Side-chain replacements in a nanobody against a thioredoxin family protein

The target was a thioredoxin family protein from Actinomycetes: MTRQRRQIILLTQADCALCDHAKRVLVRVAADHPLAVEEIGLDTPAGRDLAVRHGVLFAPGVLLDGTPFGYGRLSEKKLRKALTRHAPPRTHE

The starting nanobody, numbered sequentially along its chain, was: QVQLQESGGGLVQAGGSLRLSCAASGSNLSNSEMGWYRQAPGKQREFVAISGPNLSFYAGSVKGRFTISRDNAKNTVYLQMNSLEPEDTAVYYCNVYVGSREYWGQGTQVTVSA

The site comprised a helical stretch of the target (D20, K23, R24, L26, V27, R28 and A30) and neighbouring strand residues (L10, L35, V37 and E39), mixing hydrophobic and charged side chains. The starting binder met it with E33 in CDR1, I50, L55, F57 and Y58 in CDR2, Y97 in CDR3, and framework residues Y37 and F47. All structures and binding outcomes described here came from computation, not measurement. Each step was made on, and compared with, the best design up to that point, called the template.

1. The first replacement was E33I in CDR1, where the glutamate lay against target V27 and R28 and formed a salt bridge with R28. It was expected to enhance affinity and was carried forward. I33 touched the same residues without the salt bridge, and binder P53 gained contact with target A31. Nonpolar packing against the valine and the arginine's aliphatic stem was probably worth more than the charge pair.

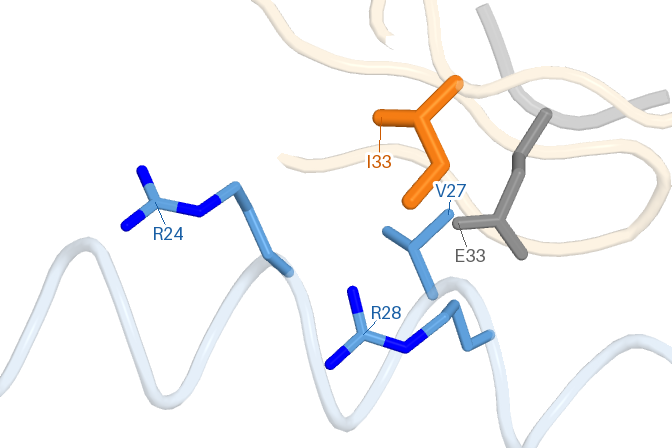
E33I beside target R24, V27 and R28, with the old side chain in gray, the new one in orange and target residues in blue. Here and below, any dashes link polar atoms that lie close in one sampled model; only those that persist from model to model count as bonds in the text.

2. I33E/N54L/L55W altered the isoleucine on target V27 and R28, an asparagine hydrogen-bonded to the backbone of target A30, and a leucine touching target L26, V27, A30 and V37. The combination was expected to reduce affinity greatly, and the template stood. No reliable binding mode emerged. Because the starting design had docked with E33, the lost hydrogen bond or the bulky tryptophan probably contributed, although their effects were not separated.

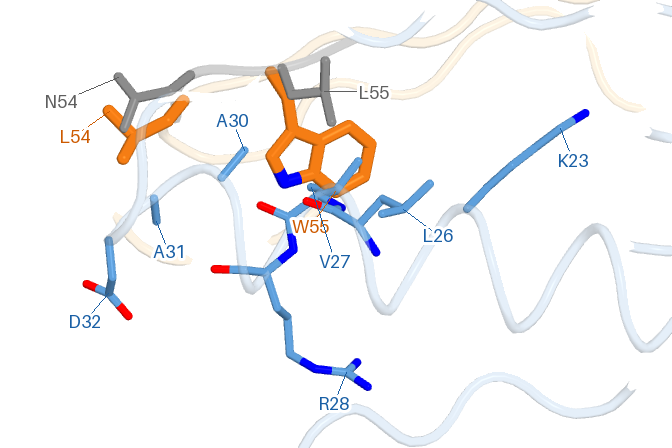
L55W and N54L, laid onto the earlier design's pose, near target L26, V27, A30 and A31.

3. In L55I/Y58S/V98Q, only the leucine had a steady hold on the target, at L26, V27, A30 and V37. A large gain in affinity was expected, and all three replacements entered the template. I55 rested on target V27 and A30, the S58 backbone hydrogen-bonded to target K23, and Q98 made no lasting contact. Binder K63 gained packing and a salt bridge with target E39, while P53 left target A31. CDR2 and the adjoining framework may have settled more favourably, but no single replacement could be credited.

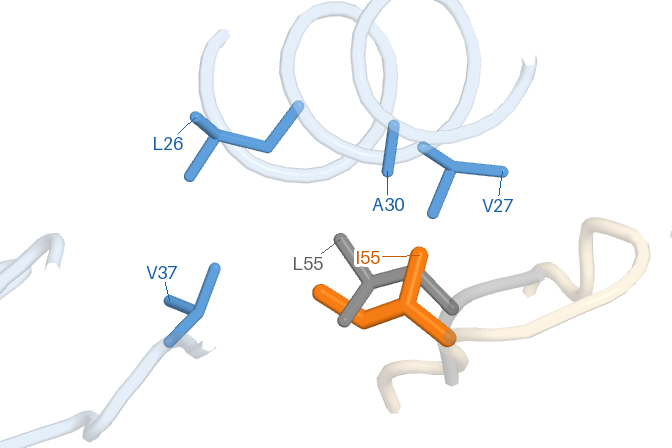
L55I with target L26, V27, A30 and V37.

4. S58D changed the serine whose backbone bonded to target K23. This was expected to hurt binding and was dropped. D58 retained the backbone bond, but binder K63 lost both its packing and its salt bridge with target E39. The added negative charge may have competed for K63 or shifted that part of the binder.

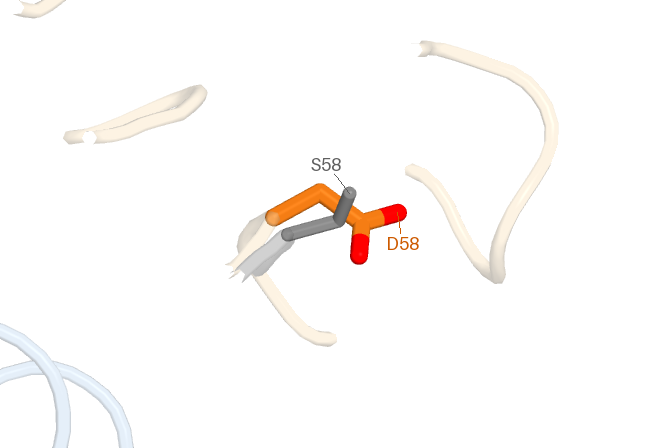
S58D, with no target residue close enough to be drawn.

5. S30D placed an acid in CDR1, at a serine with no consistent target contact. Affinity was expected to stay about the same, so the template was retained. D30 did not engage the target either, suggesting that its charge lay too far from the site's basic residues to matter.

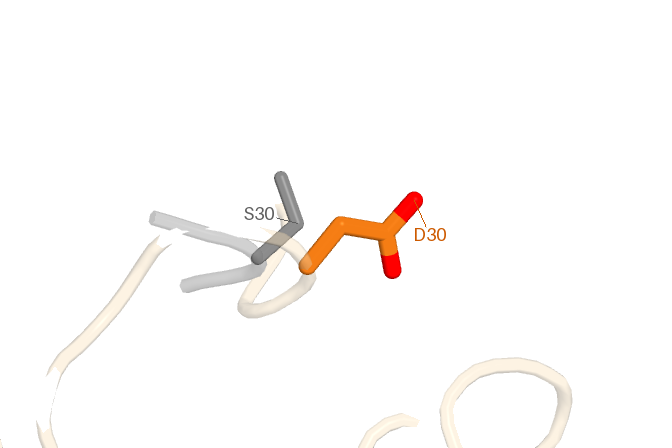
S30D, with no target residue near enough to appear.

6. F57V replaced the CDR2 phenylalanine that lay across target K23, L26, V27 and V37. A steep fall in affinity was expected, and the phenylalanine stayed. The variant could not be placed on the target with confidence. Valine, although hydrophobic, was probably too short to fill the space between helix and strand that the ring had occupied.

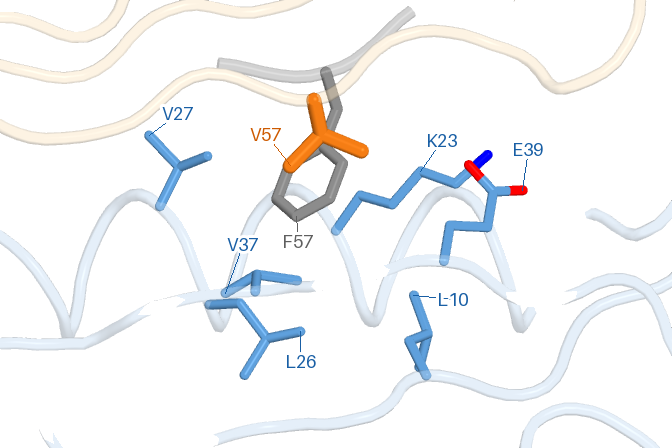
F57V with target L10, K23, L26, V27, V37 and E39.

7. I33V/I55F/S58Y shortened the residue on target V27 and R28, enlarged the one on target V27 and A30, and restored tyrosine where the backbone bonded to target K23. Together they were expected to hurt binding severely and were discarded. The model gave no dependable complex. Reduced packing at 33, crowding at 55 and reversal of the earlier change at 58 were all possible causes.

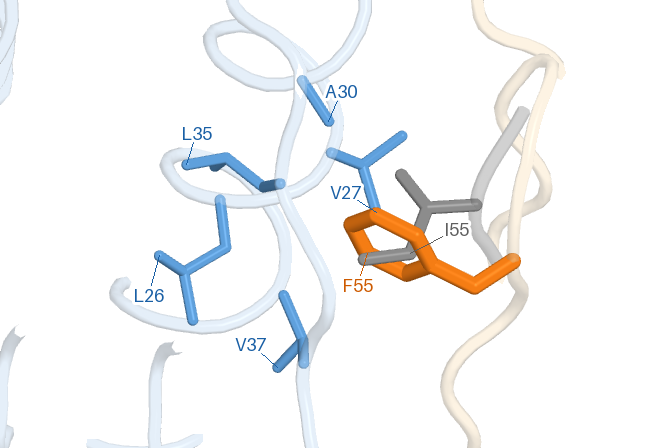
I55F with target L26, V27, A30, L35 and V37.

8. G52K/N54Y/I55V changed three CDR2 residues: G52 grazed target V27, N54 grazed target A30, and I55 sat against both. The set was expected to reduce affinity sharply, leaving the template as it was. The variant's position on the target was uncertain. Large side chains at 52 and 54 may have distorted the turn around binder P53, and valine offered less packing surface, but none was tested alone.

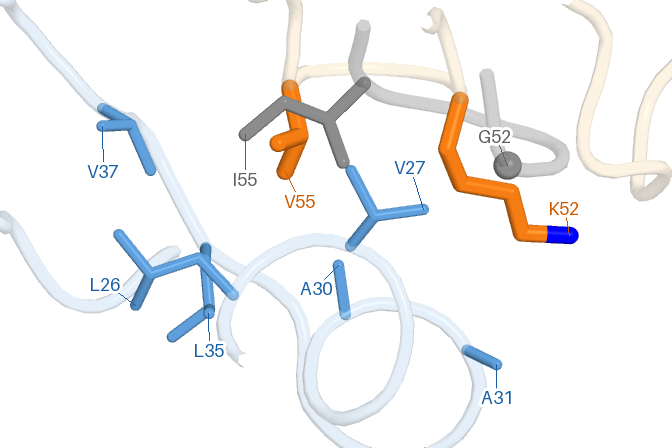
I55V and G52K near target L26, V27, A30, A31 and V37.

9. A59Y put an aromatic ring in place of an alanine that lightly touched target D20 and K23. The replacement was expected to hurt considerably and was not kept. No convincing docked arrangement was found. The alanine's faint contact may have reflected a narrow gap with no room for tyrosine.

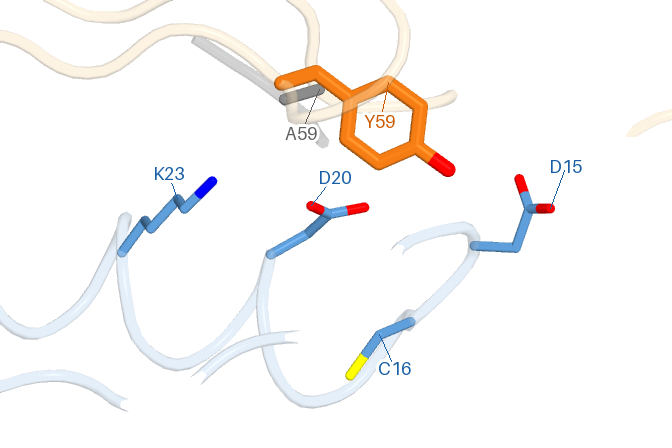
A59Y with target D15, C16, D20 and K23.

10. S56T added a methyl group to a CDR2 serine in marginal contact with target V27. Reduced affinity was expected, and serine was retained. T56 had no steady contact with the target. So small a contact change explained little, though branching at the beta carbon may have disturbed the backbone between binder I55 and F57.

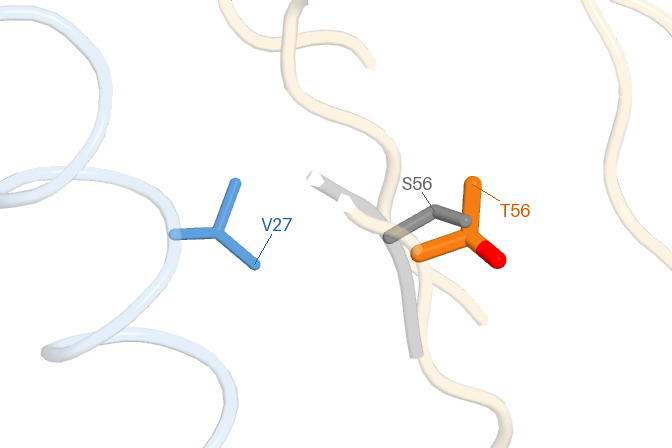
S56T with target V27.

11. Y97K changed a CDR3 tyrosine that had packed and hydrogen-bonded with target R24 in the starting design but had no persistent contact in the template. It was expected to help binding, and the variant became the new template. K97 made no persistent contact either, so the contacts did not account for the gain. An indirect effect on CDR3 conformation was possible.

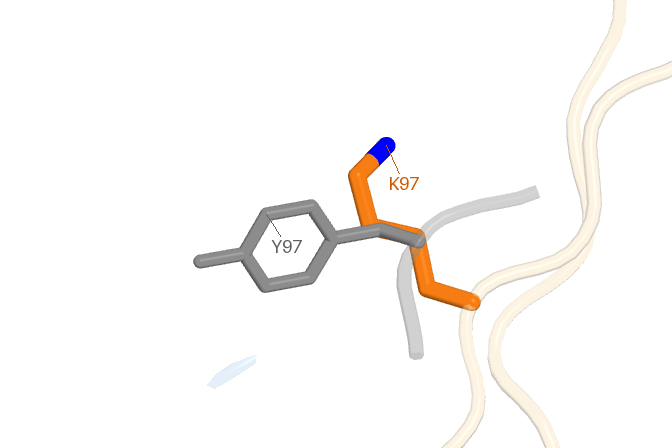
Y97K, with no target residue within drawing distance.

12. I33D introduced a short acidic side chain where isoleucine rested on target V27 and R28. This was expected to reduce affinity substantially, and I33 remained. D33 only brushed those residues and formed no salt bridge. Aspartate probably lacked both the nonpolar surface of isoleucine and the reach that had let the original glutamate pair with target R28.

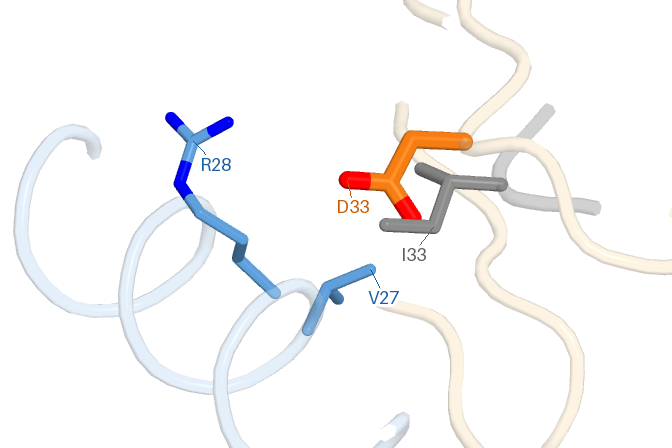
I33D with target V27 and R28.

13. I50V/F57W/S58G altered the isoleucine on target R24 and V27, the phenylalanine on target K23, L26, V27 and V37, and the serine bonded through its backbone to target K23. The expected result was a large loss of affinity, and the template was unchanged. V50 and G58 preserved their predecessors' contacts. W57 reached target L10 and E39, hydrogen-bonding to E39, but left V27. Binder I55 lost its packing on target L26, a contact present in this template, and K63 lost its packing on target E39. The larger ring may have displaced its neighbours, although the smaller valine or flexible glycine could also have been responsible.

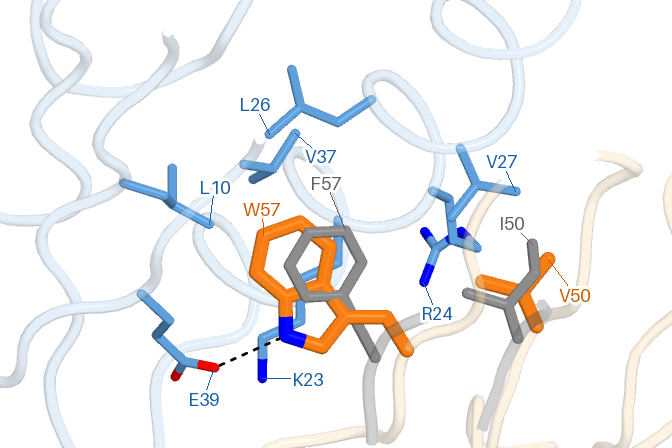
F57W and I50V with target L10, K23, R24, L26, V27, V37 and E39.

14. A59Y was tried on the template now carrying K97, in which the alanine still skimmed target D20 and K23. As before, it was expected to hurt badly and was set aside. The binding mode was again unresolved, consistent with a local lack of space that the CDR3 change had not relieved.

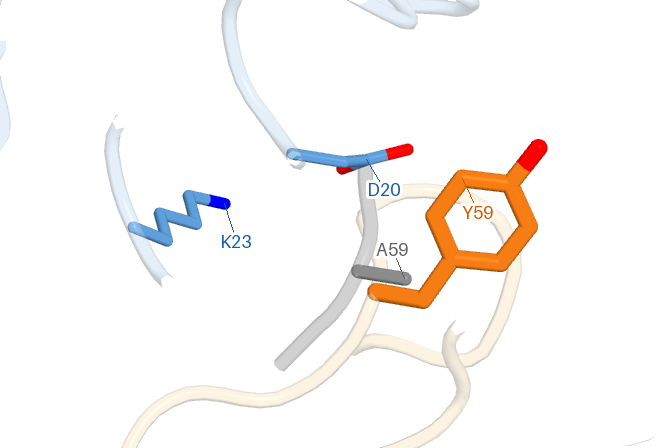
A59Y with target D20 and K23.

15. I33F/I50S/I55E replaced three isoleucines that all touched target V27, with I33 also on R28, I50 on R24, and I55 on L26 and A30. Affinity was expected to drop markedly, so none was adopted. No trustworthy complex was obtained. Polar and charged groups at 50 and 55 probably matched the hydrophobic patch poorly, and the ring at 33 may have been too large, but their shares were unknown.

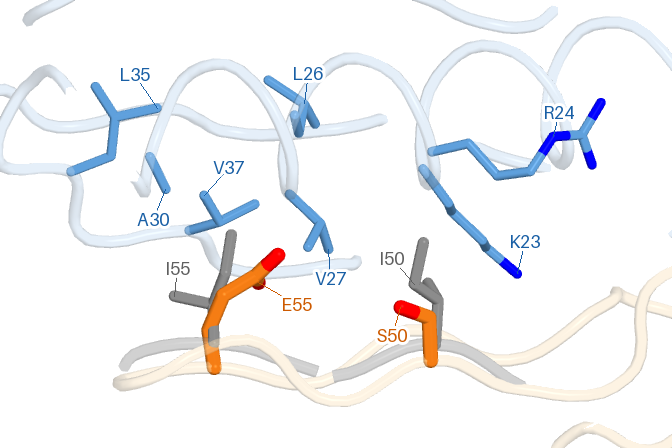
I55E and I50S, laid onto the earlier design's pose, near target R24, L26, V27, A30 and V37.

16. G52N gave a side chain to the glycine at the edge of target V27. It was expected to reduce affinity, and glycine was kept. N52 packed against target V27 and hydrogen-bonded to its backbone, while binder I55 gained contact with target V37. These additions did not explain the loss. The turn may have required a backbone conformation that glycine adopts more easily.

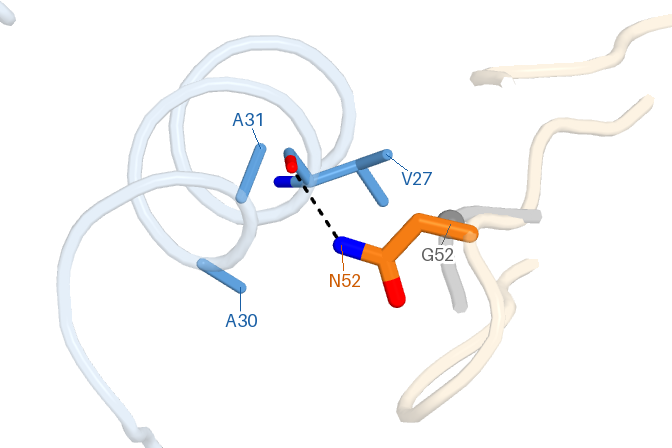
G52N with target V27, A30 and A31.

17. A59V modestly enlarged the alanine lying just within reach of target D20 and K23. The change was expected to hurt binding greatly and was rejected. V59 pressed against target D20. As with tyrosine, the added bulk probably crowded this spot, here placing nonpolar atoms against a carboxylate that favours water or polar partners.

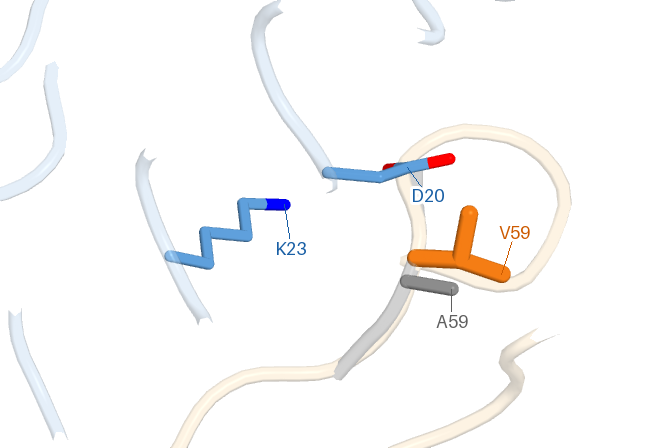
A59V with target D20 and K23.

The best design overall was the template from step 11, carrying E33I/L55I/Y58S/Y97K/V98Q. Its interface was modelled with confidence, and its affinity was expected to be far higher than that of the starting nanobody.

Final sequence: QVQLQESGGGLVQAGGSLRLSCAASGSNLSNSIMGWYRQAPGKQREFVAISGPNISFSAGSVKGRFTISRDNAKNTVYLQMNSLEPEDTAVYYCNVKQGSREYWGQGTQVTVSA

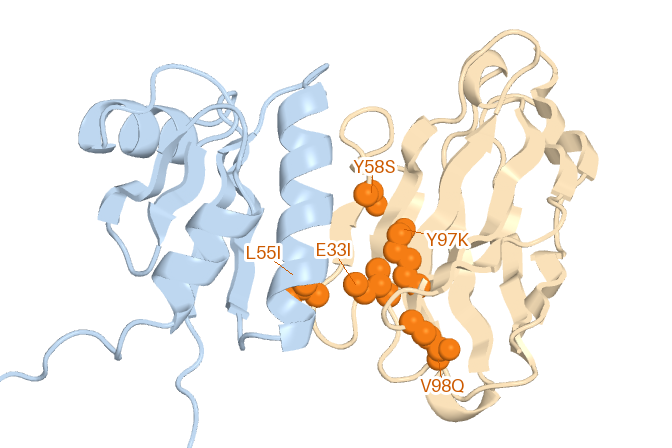
The whole final complex, with the target in pale blue, the binder in pale orange and the side chains that differ from the start as orange spheres.

For this target, the predictions favoured a closely fitted hydrophobic cluster around target V27. Binder I33 covered target V27 and R28, I50 covered R24 and V27, and I55 covered L26, V27 and A30. Isoleucine was preferred over either acid at 33, whereas the evidence at 50 and 55 came only from combined replacements. At 57, the preferred side chain was phenylalanine, spanning target K23, L26, V27 and V37.

Around this cluster, the favoured design placed binder F47 against target D20 and R24, the backbones of S58 and G60 in hydrogen bonds with target K23 and D20 respectively, and K63 in a salt bridge with target E39. It kept small residues at binder G52, S56 and A59, and benefited from K97 for reasons the contacts left unclear. The predictions argued against aspartate at 33 or 58, a shortened side chain at 57, and added bulk at 52, 56 or 59, even where that bulk created new contacts.